Designing a minibinder against a DnaK suppressor protein-like domain

Our target is a protein containing a DnaK suppressor protein-like N-terminal domain, and we may be looking at just one domain of it. Its site lies along helices, where hydrophobic side chains are bordered by charged ones.

Here is the target: MTDQFKQLLDRRDELLKRLKAIRADLAGGLAADSEEQAIQLENLEVLQEIQRLAEKELRSIEEELAGTGE

And here is our starting minibinder, 93 residues long: SDRERILRELERQALELGRMAADPRVSRAATRRQLRRFGDAAVEGLREYPELVDDIVDSLGLIDRSSPPWRRFRDFLRDQARHFAAERRAAAQ

Computed backbone of the complex, before any changes:
């Protein structure tokens, strides 16, 4: 197993862990707290952007792993 | 250099995000689009220059509050930089 392949597996596992935490926050209602913010972004919008970036990266990694695994 | 150019562009986008987020005349949709633009650019910049992460996170200072979502965003960027640095080391050998 090459170092690059191992790094891809480790990165996938870390992204999955991060996504689990973000999904738990969204399910737990953290996105709906604090109505007194002066910022023109809601907690939901920040969490959704992190989720989108993580999912985009995960897809790229999974495509590389599938190509390498064959 | 490409590293300096990339850092200055990311700093500019982070400052713009902070200005838009603090301005009640800017629509929430516009501020969300700038967040998306910054997020995409930051990940791609860190892919090439992971050592920029602390400067990029520092550029978010006006909106990088202790609230859980922004702490998670900062943590995500630092995590991605660490993984990109590891990928670079693996590819070099």
């Amino acid at each position: 197993m090459t170092d690059q392949f191992k790094q891809l597996l480790d990165r996938r596992d870390e992204l999955l862990k991060r996504l689990k935490a973000i999904r738990a926050d969204l399910a737990g209602g953290l996105a709906a707290d604090s109505e007194e913010q002066a910022i023109q972004l809601e907690n939901l919008e920040v969490l959704q952007e992190i989720q989108r970036l993580a999912e985009k990266e995960l897809r790229s990694i999974e495509e590389e792993l599938a190509g390498t695994g064959e | 250099s490409d590293r300096e150019r990339i850092l200055r562009e990311l700093e500019r986008q982070a400052l713009e995000l902070g200005r838009m987020a603090a301005d009640p005349r800017v629509s929430r949709a516009a501020t969300r689009r700038q967040l998306r633009r910054f997020g995409d650019a930051a990940v791609e910049g860190l892919r090439e220059y992971p050592e920029l992460v602390d400067d990029i996170v520092d550029s978010l200072g006006l909106i990088d509050r202790s609230s859980p979502p922004w702490r998670r965003f900062r943590d995500f960027l630092r995590d991605q930089a660490r993984h990109f640095a590891a990928e670079r080391r693996a590819a070099a050998q």

The binder meets the site mainly through its second and fourth helices. All structures and binding changes here come from a model's predictions and scoring, not from the lab. Each variant is built on the best design so far, the incumbent, and compared with it. Mutations are always in the binder.

We begin with D40G and F76H together, and the variant ranks far worse. In the starting design, Asp40 on the binder's second helix forms salt bridges with the target's Arg52 and Lys56, while Phe76 on its fourth helix rests against the target's Ile50, Leu53 and Ala54. The model cannot place the variant reliably. Removing a charge and making a hydrophobic contact more polar could both hurt, and we cannot separate them.

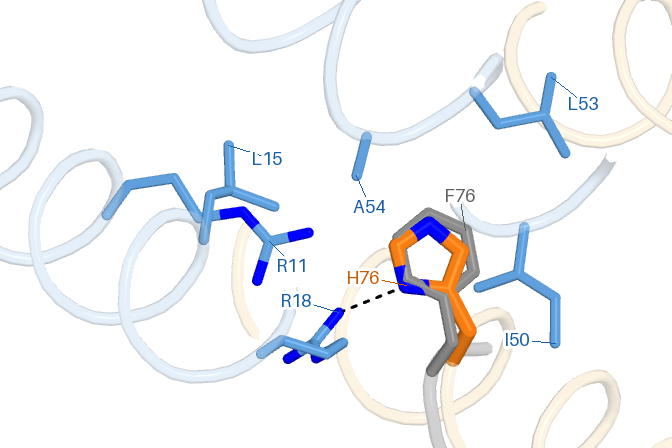
F76H is shown with the old side chain in gray, the new one in orange, and target residues including Ile50, Leu53 and Ala54 in blue. Dashes in these pictures mark polar contacts in a single prediction; the discussion ignores those that don't recur across predictions.

Next comes R36G, in the second helix, which ranks about the same. The binder's Arg36 pairs with the target's Glu49, but also lies against the target's Arg52, a like charge. Glycine keeps only a backbone hydrogen bond to Arg52. Perhaps the lost attraction and the relieved repulsion cancel.

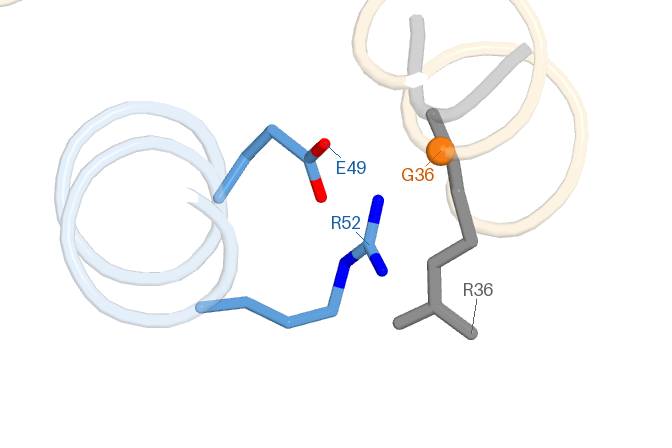
R36G is shown beside the target's Glu49 and Arg52.

The pair R28K and F76N is inferior by the score. In the binder's second helix, lysine keeps Arg28's contact with the target's Glu45 but drops its salt bridge to the target's Glu42. Asparagine trades Phe76's hydrophobic contacts for a hydrogen bond to the target's Arg18, and the binder's Arg47 loses its bridge to the target's Glu57. Either mutation could be responsible.

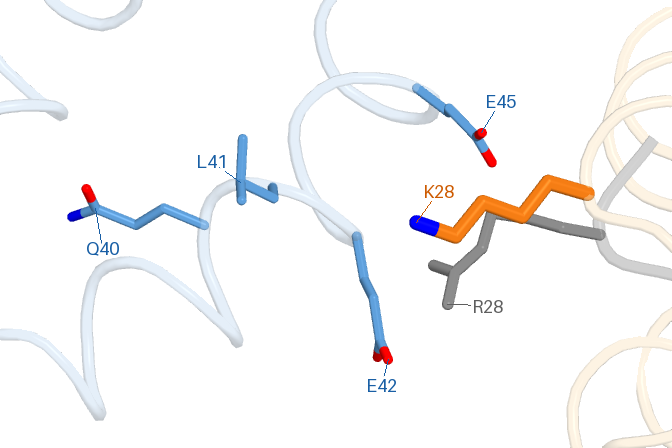
R28K is shown with the target's Gln40, Leu41, Glu42 and Glu45.

With D40F and R65E, the ranking hardly moves. Phenylalanine gives up Asp40's salt bridges and leans on the target's Lys56, while glutamate, in a binder loop, loses Arg65's contact with the target's Ile39. So the aspartate is replaceable, at least in this combination.

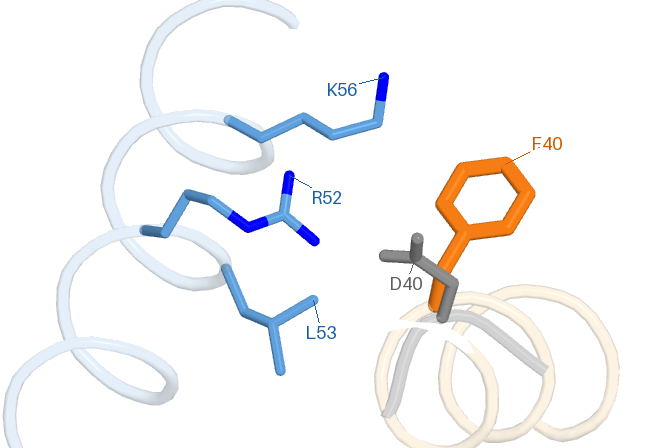
D40F is shown with the target's Arg52, Leu53 and Lys56.

R36H scores level with the incumbent. Histidine replaces the salt bridge with hydrogen bonds to the target's Glu49 and Arg52, while the binder's Arg32 loses a hydrogen bond to the target's Gln48. The rearrangement seems to be an even trade.

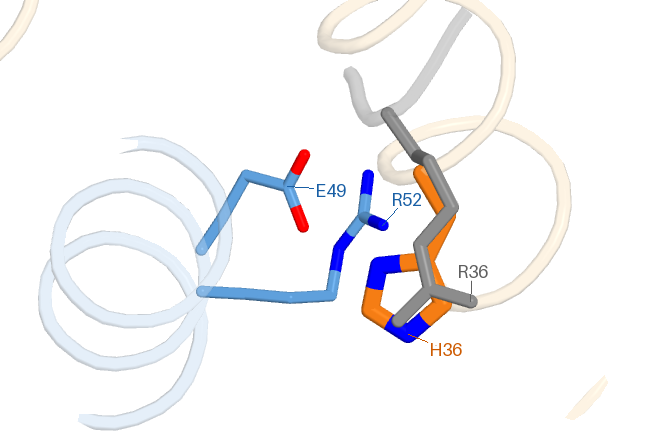
R36H is shown next to the target's Glu49 and Arg52.

Moving to the fourth helix, A86R leaves the ranking essentially unchanged. The binder's Ala86 only grazes the target's Gln7, and the much longer arginine does no more, which suggests a position at the edge of the interface.

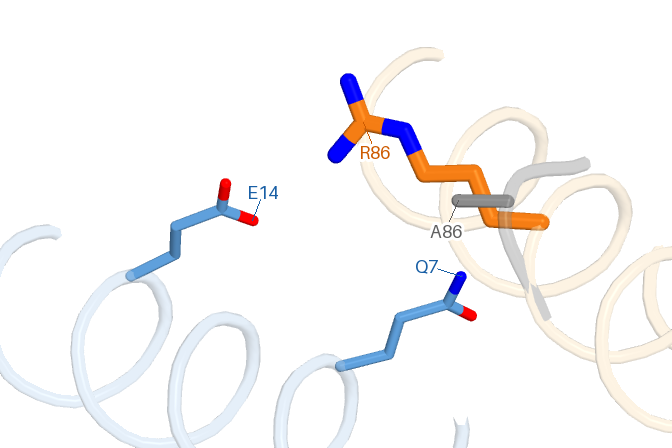
A86R is shown with the target's Gln7 and Glu14.

Nearby, F84W ranks much like the incumbent. The binder's Phe84 lies against the target's Glu57, whereas tryptophan only brushes it. The larger ring apparently finds no extra surface to cover.

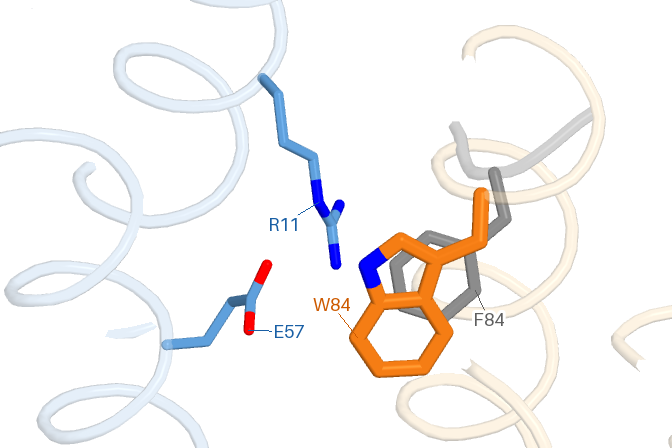
F84W is shown with the target's Arg11 and Glu57.

For A86S, the score is about the same. Serine, like alanine, makes only glancing contact with the target's Gln7, and its hydroxyl finds no partner there. We are still working from the starting design.

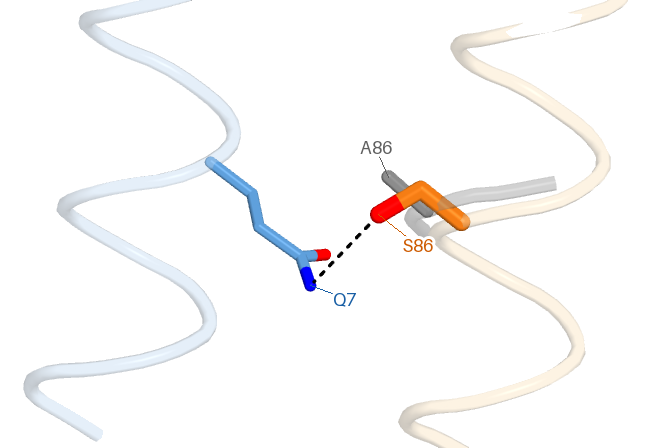
A86S is shown near the target's Gln7.

Now take R72Y with E87K, both in the fourth helix. This variant ranks better. The binder's Arg72 had a salt bridge to the target's Asp25; tyrosine hydrogen-bonds to that aspartate and also lays its ring against the target's Leu47. The binder's Glu87 paired with the target's Arg11 but sat near the target's Glu64, a like charge; lysine forms a salt bridge with Glu64 instead. Both changes make chemical sense, though we cannot divide the credit. We carry both into the new incumbent.

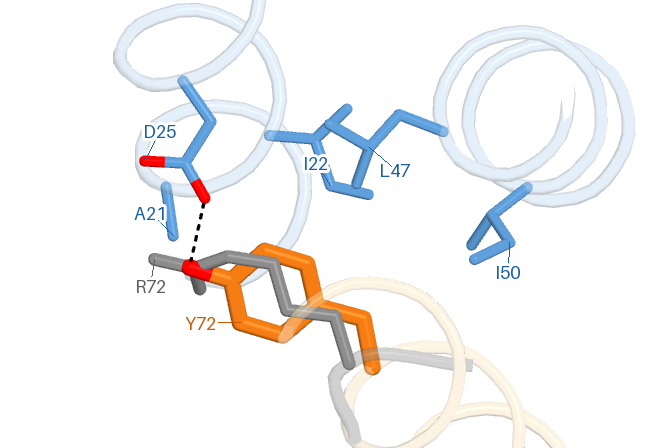
R72Y is shown with target residues including Ile22, Asp25, Leu47 and Ile50.

On that background, Q80H makes no real difference to the score. Gln80, in the binder's fourth helix, hydrogen-bonds to the target's Arg11 and touches the target's Glu57. Histidine hydrogen-bonds to Glu57 instead, so one polar contact seems to stand in for another.

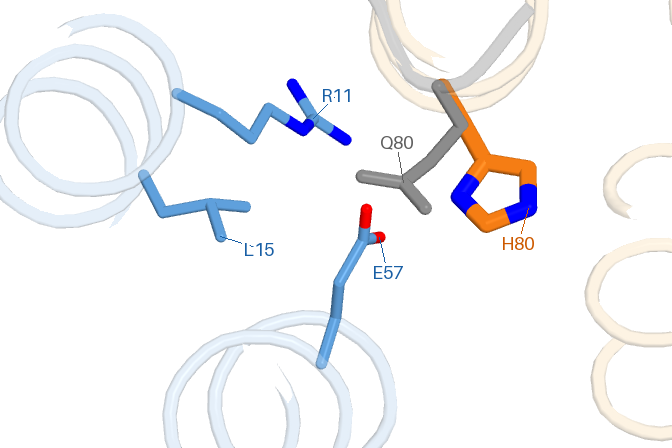
Q80H is shown with the target's Arg11, Leu15 and Glu57.

Combining D40S with F76W gives a variant that is far inferior by the score. The incumbent uses Asp40 to pair with the target's Arg52, and Phe76 to cover the target's Ile50, Leu53 and Ala54. No dependable complex is predicted for the variant. Tryptophan might crowd that patch, but the simultaneous loss of the aspartate keeps this a guess.

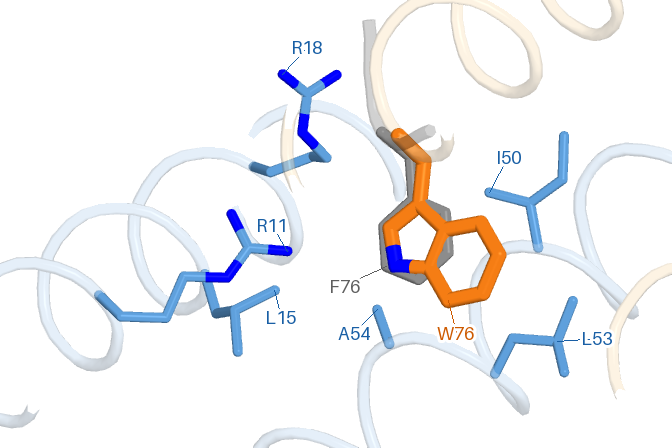
F76W is shown with target residues including Arg18, Ile50, Leu53 and Ala54.

We return to the second helix with R36S, which ranks better and becomes the incumbent. Serine hydrogen-bonds to the target's Glu49, and its backbone to the target's Arg52, without arginine's positive charge. The binder's Val43 also gains contact with the target's Leu53. A small polar residue may let the helix settle while still engaging Glu49: glycine lacks that hydrogen bond, and histidine is bulkier. Those were tried on an earlier incumbent, though, so the comparison is imperfect.

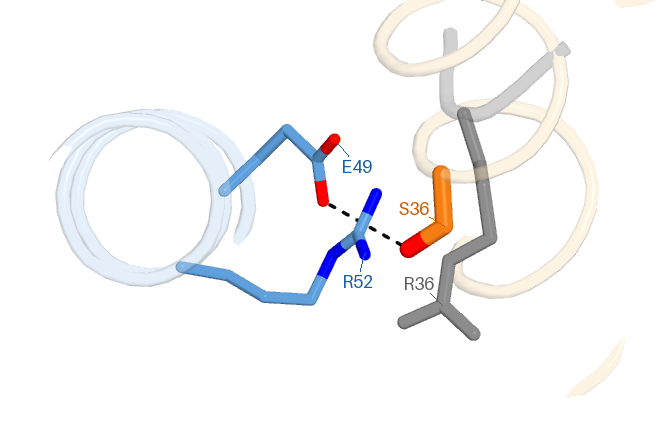
R36S is shown with the target's Glu49 and Arg52.

F76V, on its own, ranks about even with the incumbent. Valine keeps Phe76's contacts with the target's Arg18 and Ile50 but no longer reaches the target's Leu53 and Ala54. Meanwhile, the binder's Tyr72 picks up the target's Ile22 and Ile50, perhaps compensating. An aromatic ring at position 76 is evidently optional here, although we keep the phenylalanine.

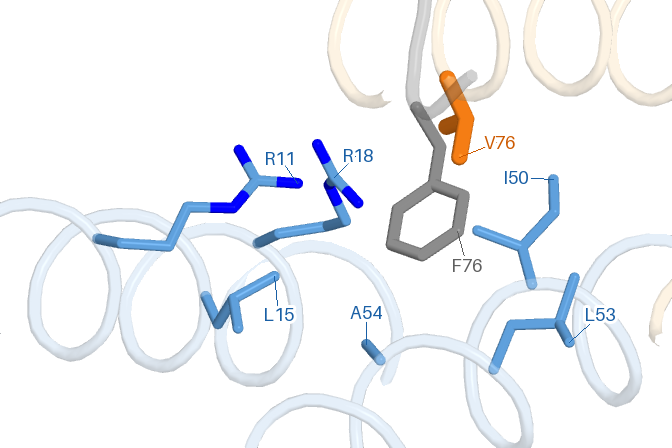
F76V is shown with target residues including Arg18, Ile50, Leu53 and Ala54.

When G39Y and P69Y go in together, the variant ranks far worse. Gly39, in the binder's second helix, just skims the target's Glu49 and Leu53. Pro69, early in its fourth helix, nestles against the target's Asn43, Val46 and Leu47. The model finds no convincing arrangement with the tyrosines. There may be too little room for a large ring at one or both positions.

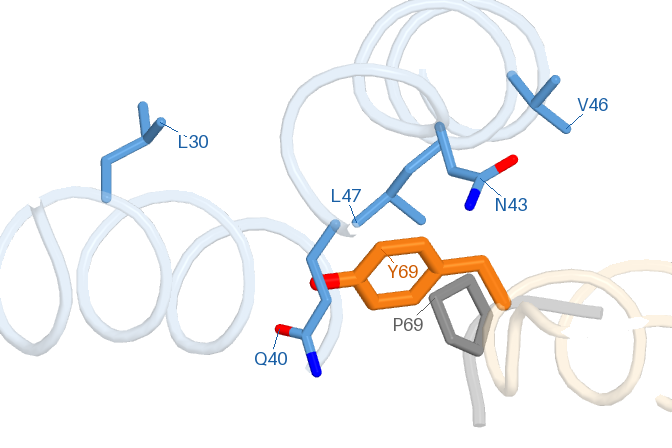
P69Y is shown with target residues including Asn43, Val46 and Leu47.

H83Y, in the fourth helix, is superior by the score. The binder's His83 lies against the target's Arg11; tyrosine keeps that contact and extends to the target's Gln7 and Ile61. The longer aromatic side chain probably helps by covering more surface, including a hydrophobic isoleucine. This mutation stands alone, so it gets the credit, and it joins the incumbent.

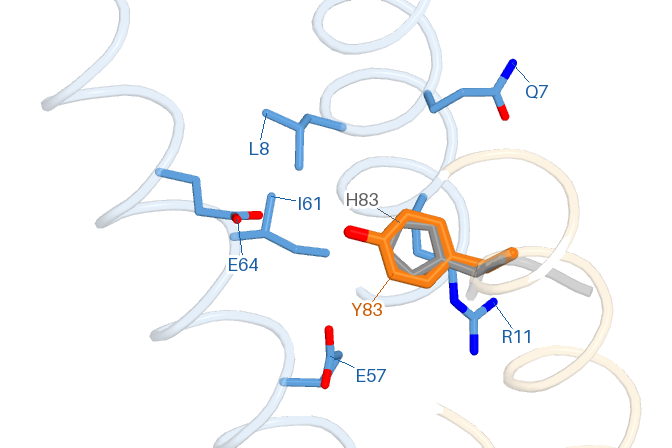
H83Y is shown with target residues including Gln7, Arg11 and Ile61.

Then we have L35E with Y83R, which ranks far worse. In the incumbent, Leu35 on the second helix contacts the target's Val46 and Glu49, and Tyr83 spans the target's Gln7, Arg11 and Ile61. The variant's placement is too uncertain to read contacts from. Still, each mutation would put a charge near a like one, glutamate by Glu49 and arginine by Arg11, so repulsion is a plausible explanation.

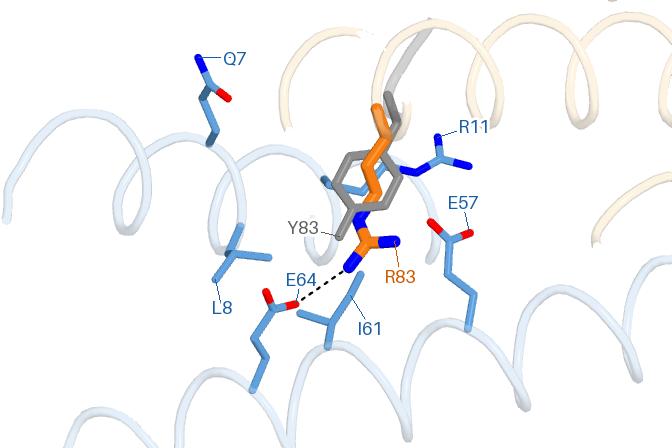
Y83R is shown with target residues including Gln7, Arg11 and Ile61.

By itself, L35Y is inferior by the score. Tyrosine keeps the leucine's contact with the target's Val46 but loses the target's Glu49. Other contacts go too, including the binder's Arg32 with the target's Glu45, and the binder's Tyr83 with the target's Gln7. The bigger ring may nudge the binder out of position.

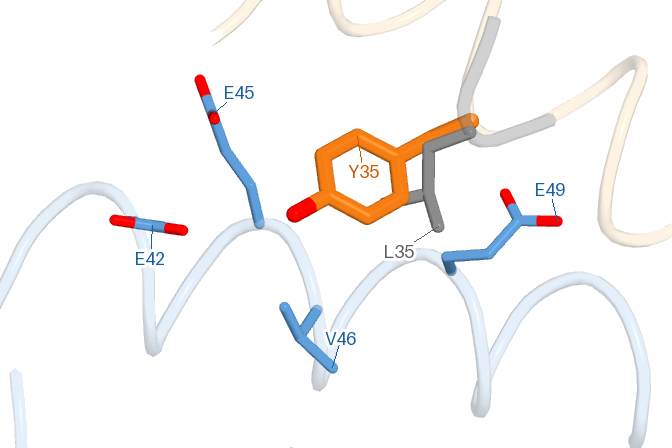
L35Y is shown with the target's Glu42, Glu45, Val46 and Glu49.

With S67N and Q80N, the design ranks worse. Ser67, in a binder loop, hydrogen-bonds to the target's Asn43, which asparagine scarcely reaches. At binder position 80, the shorter side chain keeps the hydrogen bond to the target's Arg11 but loses contact with the target's Glu57. The binder's Arg47 also lets go of Glu57, and its Tyr83 leaves the target's Ile61. These losses may add up, but neither mutation is isolated.

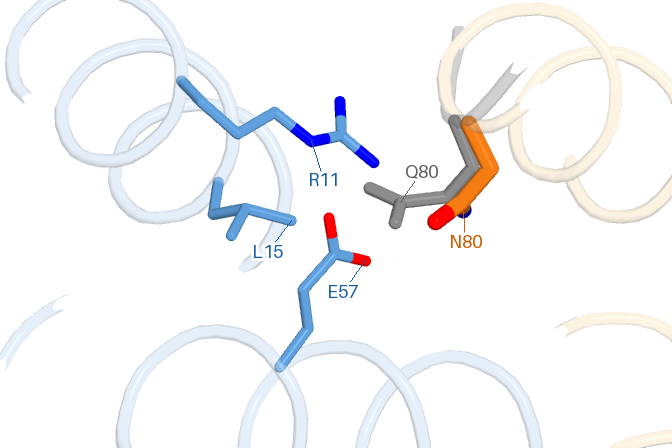
Q80N is shown with the target's Arg11, Leu15 and Glu57.

That leaves the design carrying R36S, R72Y, H83Y and E87K as our best. It ranks far better than the start, and its interface is predicted with confidence.

Here is its sequence: SDRERILRELERQALELGRMAADPRVSRAATRRQLSRFGDAAVEGLREYPELVDDIVDSLGLIDRSSPPWRYFRDFLRDQARYFAAKRRAAAQ

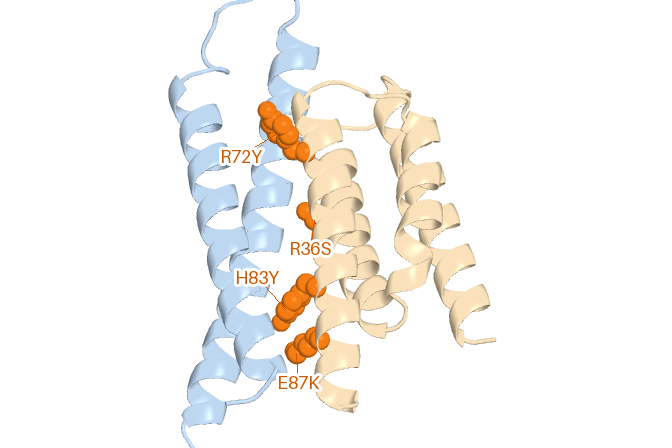
The final complex is shown with the target in pale blue, the binder in pale orange, and the side chains that differ from the start as orange spheres.

So what does this target want? The predictions favor a hydrophobic center, with the binder's Leu35, Val43, Pro69, Trp70, Phe73 and Phe76 covering the target's Val46, Leu47, Ile50, Leu53 and Ala54. Leucine suits binder position 35 better than tyrosine, while position 76 accepts valine as well as phenylalanine.

Around that center, they favor a small polar serine at binder position 36, facing the target's Glu49 and Arg52, and tyrosine at 83, reaching across the target's Arg11 to Ile61. Tyrosine at binder position 72 and lysine at 87 are favored as a pair, the former by the target's Asp25 and Leu47, the latter opposite its Glu64. Salt bridges from the binder's Arg28, Arg32, Asp40, Arg47 and Asp79 line the modelled interface, though not all appear essential. The substitutions tried at binder positions 84 and 86 offer no gain.

As for what to avoid, the predictions argue against extra bulk at binder position 35. More tentatively, since these changes came in pairs, they disfavor large rings at 39 and 69, polar or oversized residues at 76, asparagines at 67 and 80, and charges at 35 and 83 that match their neighbors on the target.